Biochemist: How does a small binder grip a surface where acidic and basic side chains crowd together beside a tyrosine and an exposed stretch of backbone? The target is a phosphotyrosine protein phosphatase I domain-containing protein from Rhodobacterales.

Its sequence is: MAPMGFHNPNNDAILPPMRVLFVCTANKLRSPTAEDVFRDFPGIEAVSAGTDSVAPNPLTQELVGSADLIFAMETHHRERIRKKYKQRPTDNRIITLYIPDEYERGDPELIALLKDKVEPRLTSILSAS

The starting minibinder, 73 residues long, is: QNLPPLSPEEEREAEELYRDPEFRRELAEEFGQPLSYEQFRHEYAEARRNGDEEFMDFFRRMLRRIRERERQQ

In silico complex, binder last:
Amino acid sequence: MAPMGFHNPNNDAILPPMRVLFVCTANKLRSPTAEDVFRDFPGIEAVSAGTDSVAPNPLTQELVGSADLIFAMETHHRERIRKKYKQRPTDNRIITLYIPDEYERGDPELIALLKDKVEPRLTSILSAS
Amino acid sequence: QNLPPLSPEEEREAEELYRDPEFRRELAEEFGQPLSYEQFRHEYAEARRNGDEEFMDFFRRMLRRIRERERQQ
């Protein structure tokens, strides 16, 4: 029922949430912070994963294939997704944030970067649907 | 270990590409967001280092279009 028309996701449960996947290497610092920050963002379901096989939530074909939008922290995360997973969002829905591995989980500077880089993309995509 | 710096020719190509407004629009569409020159330069270097033929084909096509347009003016 996603194409039923334009509803504000906050006002109506007609449209299913857009699944947004945040990806870093270890899934311990950057991507879980992003998941925390955007957990309650209207109209999305936020999930995080890591490219490392021993990450708490390792990236899988199912995670990538079910995502409507992917935010990769760095170029090599995006390239790993593009090379390893055939069923994935189009390239312009796998967006690189260019956030280096220099932050602790929940770091206020990291949170500010995530909001600055992610919110405009979410707003743009949600309003165009 | 680390990505080697771009050659002088590659630096000139990156600057030539980014100077063009049409390229910047196409780049933003390809990457899902506008990129600064520094972000583009990083992506250009990464694509060359990794042998990413899809992105290198994109960059080469755009460079050819820019150069052809300038020759035909």

Structural biologist: It has to match shape, charge and hydrogen bonds at once. The structures and every shift in binding discussed here come from computation, not measurement.

Biochemist: Each mutant is built on the running best and compared with it. What does E43Y do, in the binder's third helix?

Structural biologist: It is predicted to be strongly deleterious. E43 rests against target T75 and Y98, hydrogen-bonds to both and forms a salt bridge with target R78. With tyrosine, no reliable binding pose emerges, perhaps because a bulky neutral ring cannot replace that carboxylate.

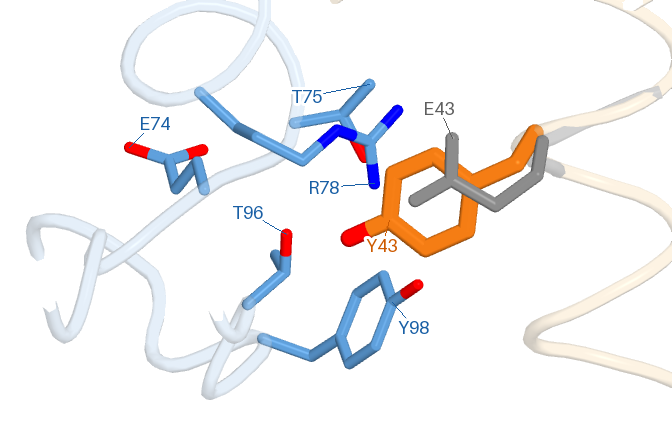
E43Y overlaid on the earlier pose, with the old side chain gray, the new one orange and target residues, including T75, R78 and Y98, blue. The close-ups each come from a single predicted structure, whose polar contacts are dashed; the text goes by what most predictions agree on, which may be fewer bonds.

Biochemist: And H42R with E53S?

Structural biologist: The pair is computed to be very unfavorable, leaving the binder's placement uncertain. H42 hydrogen-bonds to target T75, while E53 has no lasting target contact. I suspect the arginine, though neither swap appears alone.

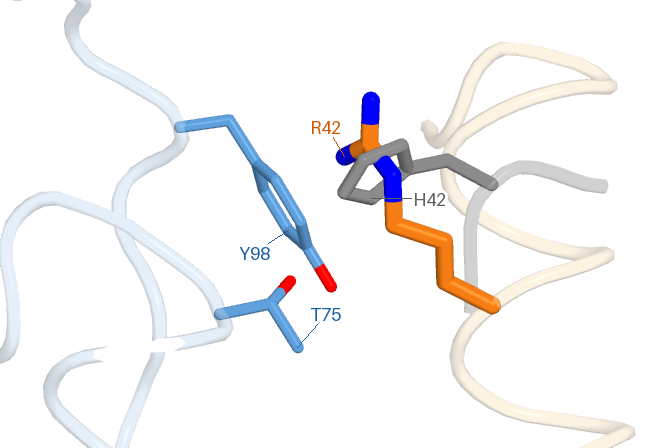
H42R beside target T75 and Y98.

Biochemist: What about two phenylalanines, Q39F and E43F?

Structural biologist: That is predicted to be highly deleterious. Both original residues lie against target Y98, but the mutant has no dependable pose. Phenylalanine cannot supply E43's hydrogen bonds, which may contribute.

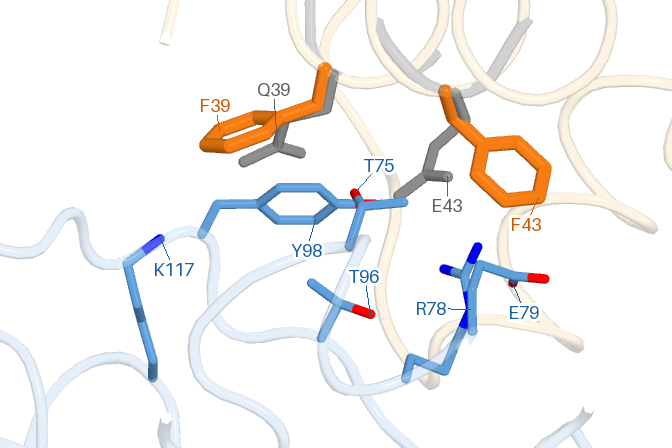
Q39F and E43F overlaid on the earlier pose, near target T75, R78 and Y98.

Biochemist: How do the loop swaps G32D and D52H fare?

Structural biologist: They are computed to be strongly unfavorable, with no convincing complex. G32's backbone hydrogen-bonds to target R121, and D52 pairs with target R82. Losing either glycine's flexibility or that charge pair could matter.

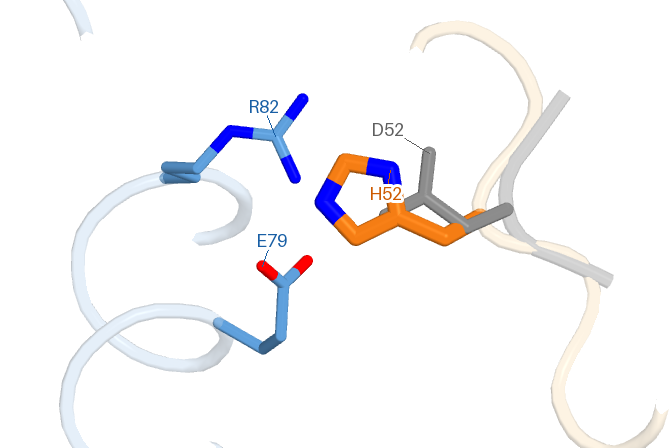
D52H overlaid on the earlier pose, beside target E79 and R82.

Biochemist: And E30T in the second helix, with E46Q in the third?

Structural biologist: This mutant is predicted to be beneficial and becomes the running best. E30 sits near target D91, another acid, whereas neutral T30 only brushes D91 and N92. Q46 settles against target T75, which E46 scarcely reaches. Less repulsion and closer packing may both help.

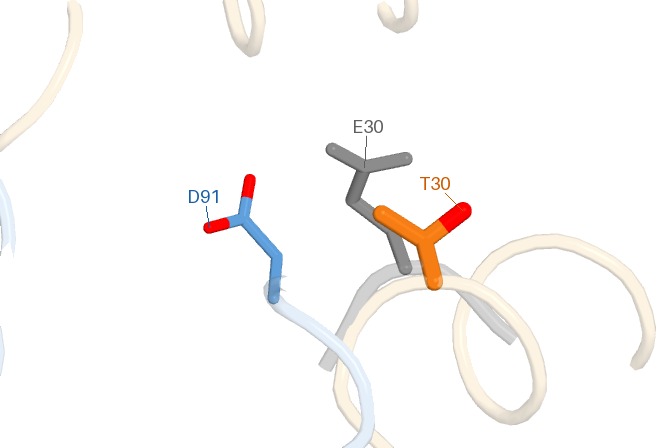
E30T near target D91.

Biochemist: What happens with E43S?

Structural biologist: It is predicted to be severely deleterious, and the pose becomes unreliable. Serine is polar, but probably too short to span target T75 and Y98, and it offers R78 no charge.

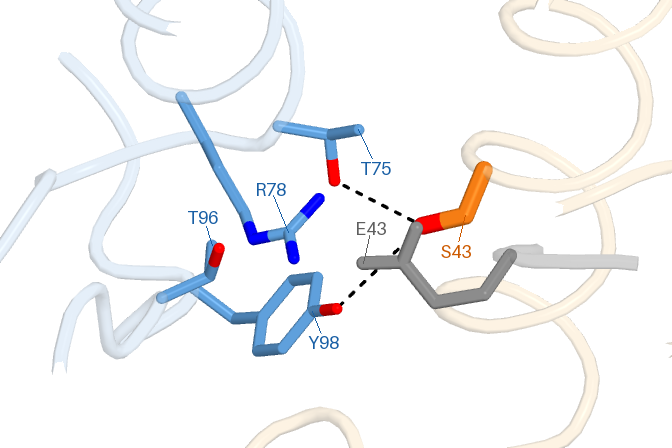
E43S with target T75, R78 and Y98.

Biochemist: And F55L, in the fourth helix?

Structural biologist: Leucine is computed to be favorable and is kept. F55 leans on target R82, while L55 makes no persistent contact. Elsewhere, binder T30 gains a backbone hydrogen bond to target R78, and E43 loses its salt bridge to it. The smaller side chain may let R78 reposition.

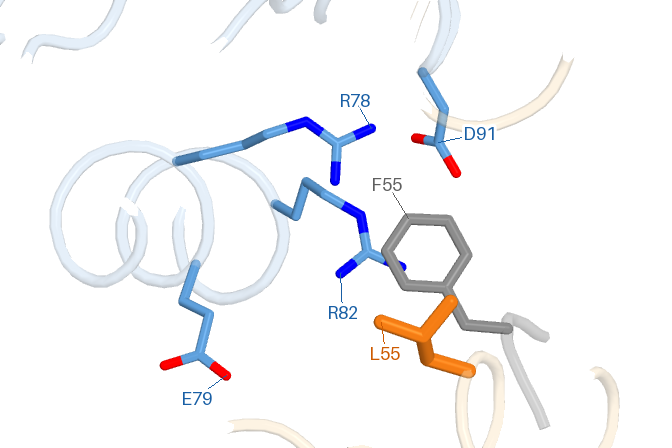
F55L near target R78 and R82.

Biochemist: What about F31K, Q33H and H42N together?

Structural biologist: They are predicted to be strongly deleterious, with no trustworthy pose. F31 packs against target R78, Q33 against I95 while bonding to T96's backbone, and H42 bonds to target T75. The blame cannot be divided among them.

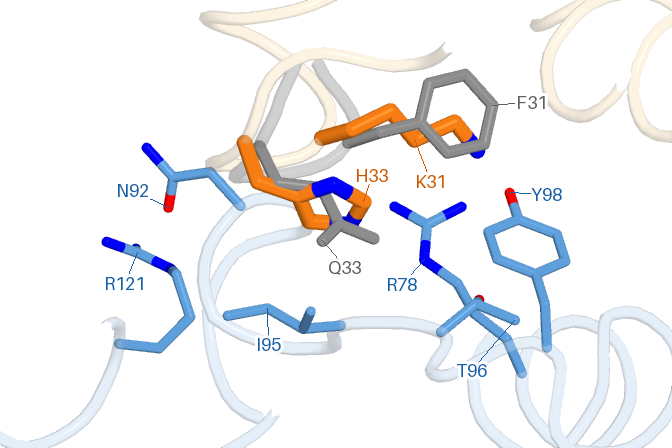
F31K and Q33H overlaid on the earlier pose, near target R78, I95 and T96.

Biochemist: How does T30Y compare?

Structural biologist: It is computed to be unfavorable. The backbone hydrogen bond to target R78 disappears, and the ring merely grazes R78, R82, D91 and N92, apparently giving little in return.

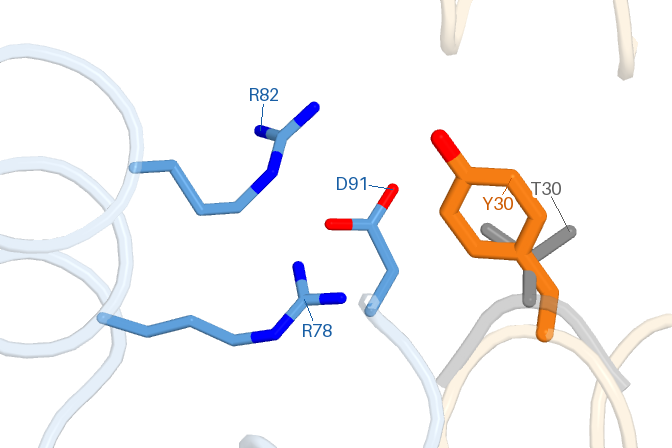
T30Y among target R78, R82 and D91.

Biochemist: And Q46H, N50H and D52N?

Structural biologist: The combination is predicted to be beneficial, so all three carry forward. H46 extends Q46's packing from target T75 to E79 as well, and H50, like N50, only skims target K83. N52 trades the salt bridge with target R82 for a hydrogen bond to E79. Binder E43 regains its bridge to R78, while T30 loses its bond and E54 its bridge to R82. No single swap can yet take credit.

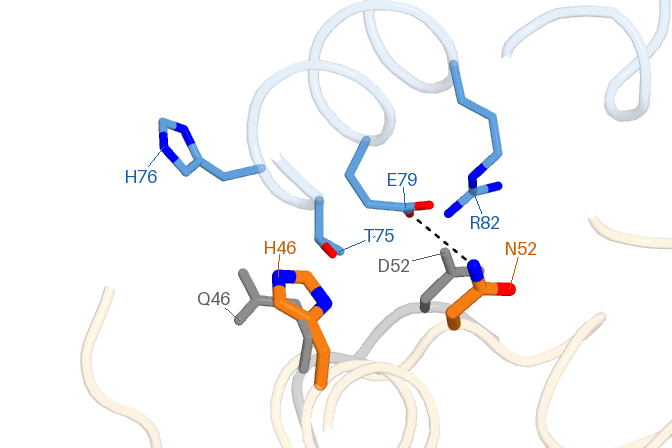
Q46H and D52N with target T75, E79 and R82.

Biochemist: What does E43D do?

Structural biologist: Aspartate is predicted to be deleterious. It keeps the contacts with target T75 and Y98 but loses the bridge to R78. Binder H42 also loses its bond to T75, although E54 regains target R82. Side-chain length seems to matter along with charge.

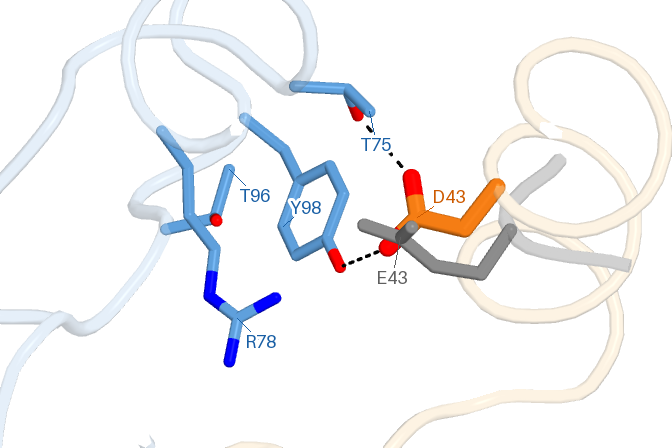
E43D beside target T75, R78 and Y98.

Biochemist: And going back with N52D?

Structural biologist: That is computed to be favorable, giving a new running best. D52 gives up the hydrogen bond to target E79 and sits near its like charge, but recovers the bridge to R82. Binder E54 also pairs with R82 again, and T30 replaces E43 in bonding to target R78. The earlier triple's gain therefore probably comes from one or both histidines.

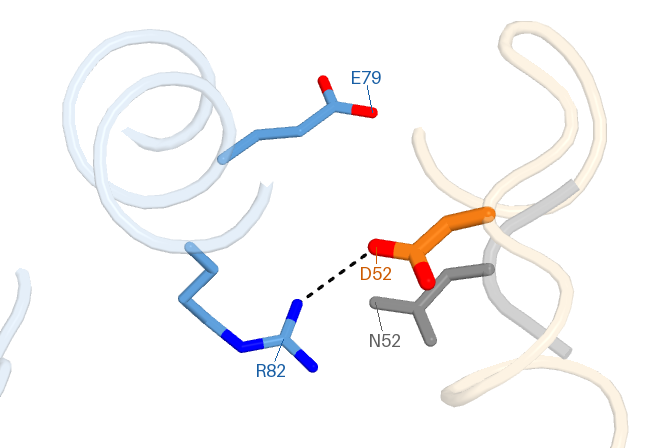
N52D near target E79 and R82.

Biochemist: What about Q33M, in the loop after the second helix?

Structural biologist: It is predicted to be deleterious. Methionine still lies against target I95 but loses the hydrogen bond to T96's backbone, suggesting that glutamine's amide matters. Target R78 also switches from binder T30 to E43.

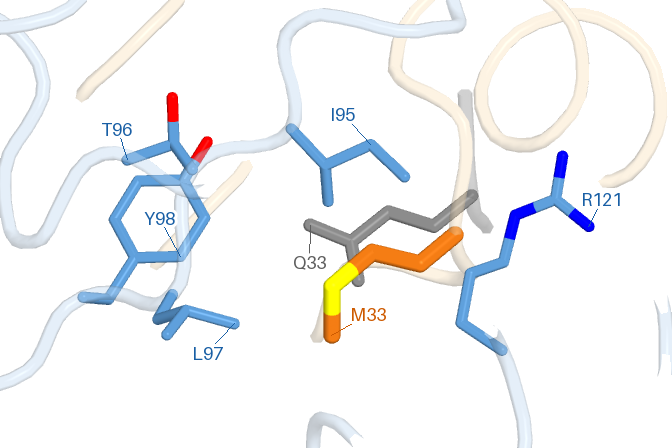
Q33M beside target I95 and T96.

Biochemist: And the reversal L55F?

Structural biologist: Phenylalanine is computed to be unfavorable. It presses against target R82, which leucine hardly touches, yet R78 again leaves binder T30 for E43. This mirrors F55L, so added contact need not improve predicted binding.

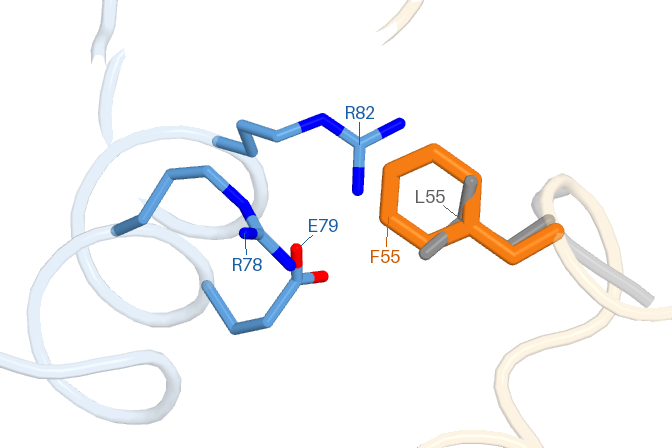
L55F with target R78, E79 and R82.

Biochemist: How about Q39M, H42S and E43S?

Structural biologist: Together they are predicted to be highly deleterious, and the binder has no settled placement. The original residues cover target T75 and Y98. E43S alone has a similar effect in an earlier background, so it may suffice.

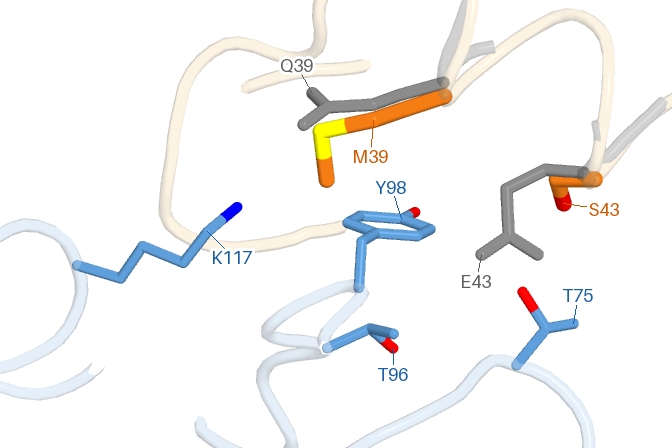
Q39M and E43S overlaid on the earlier pose, near target T75 and Y98.

Biochemist: What does E29Q change?

Structural biologist: It is predicted to be neutral and is not kept. Either residue only brushes target N92, so this charge seems unimportant. Binder H42 loses its hydrogen bond to T75 without evident cost.

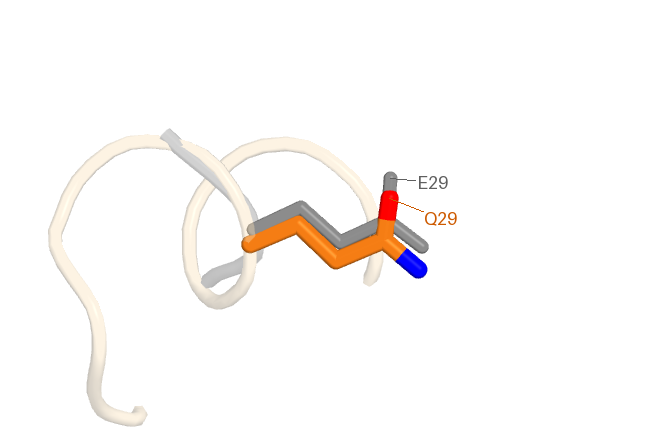
E29Q, with no target residue close enough to draw.

Biochemist: And E43I, D52K and L55K?

Structural biologist: That mutant is computed to be very unfavorable, with no credible pose. Isoleucine cannot hydrogen-bond to target T75 and Y98 as E43 does, and both lysines would sit near target R82, D52's former partner. Either problem could contribute.

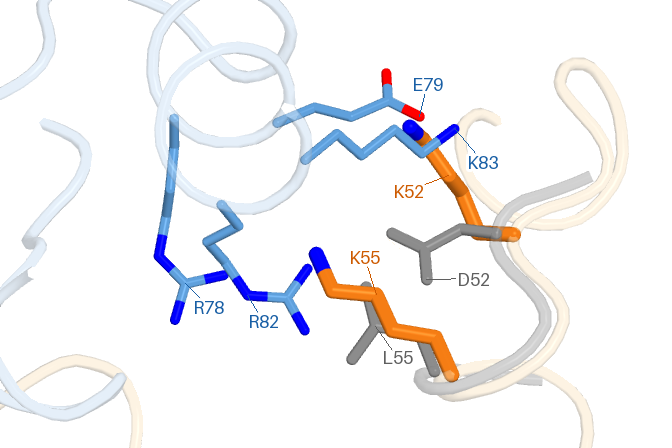
D52K and L55K overlaid on the earlier pose, near target R78, E79 and R82.

Biochemist: What about E43W with D52E?

Structural biologist: These swaps are predicted to be strongly deleterious, and the pose is again uncertain. E52 retains the charge that pairs with target R82, so I suspect tryptophan, which removes the carboxylate at target T75 and Y98, though its effect is not isolated.

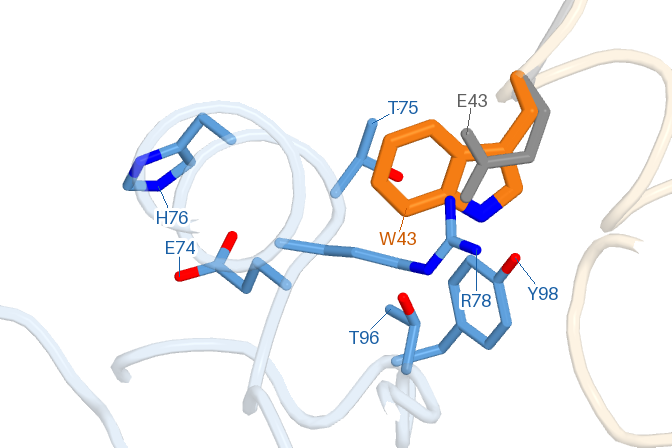
E43W overlaid on the earlier pose, near target T75, R78 and Y98.

Biochemist: And H46E?

Structural biologist: It is computed to be highly unfavorable. H46 lies against target T75 and E79 and hydrogen-bonds to E79. With glutamate the binder adopts a different pose, where E46 meets target Y98 and pairs with K117. Repulsion from E79 may contribute, but the starting design holds its pose with E46, so that explanation is incomplete.

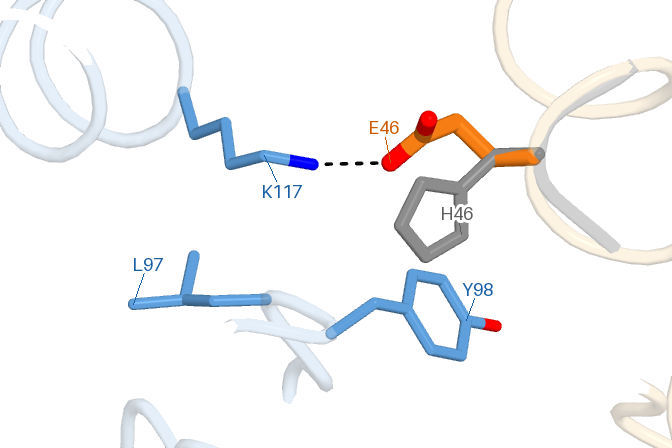
H46E with the old binder overlaid on the new pose, near target L97, Y98 and K117.

Biochemist: Which design ranks highest overall?

Structural biologist: The one carrying E30T, E46H, N50H and F55L. Its modelled interface is confident, and its predicted binding is far better than the start's.

Its sequence is: QNLPPLSPEEEREAEELYRDPEFRRELAETFGQPLSYEQFRHEYAHARRHGDEELMDFFRRMLRRIRERERQQ

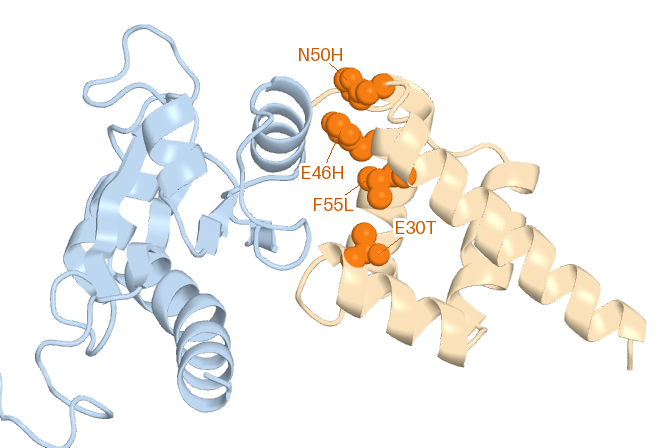
The whole final complex, with the target pale blue, the binder pale orange and side chains that differ from the start as orange spheres.

Biochemist: So what does this target want from a binder?

Structural biologist: The predictions favor glutamate at binder position 43, bonding to target T75 and Y98, with L35, Q39 and H42 packed around those residues. They favor histidine at 46 against target T75 and E79, aspartate at 52 joining E54 at target R82, and glutamine at 33 for target T96's backbone. Binder F31 and G32 contact target R78 and R121, though neither is varied alone. Threonine at 30 and leucine at 55 are preferred, possibly because they let R78 reach the binder's backbone. The predictions argue against aromatic rings at 30 or 55, glutamate at 46, methionine at 33 and replacing E43, even with aspartate.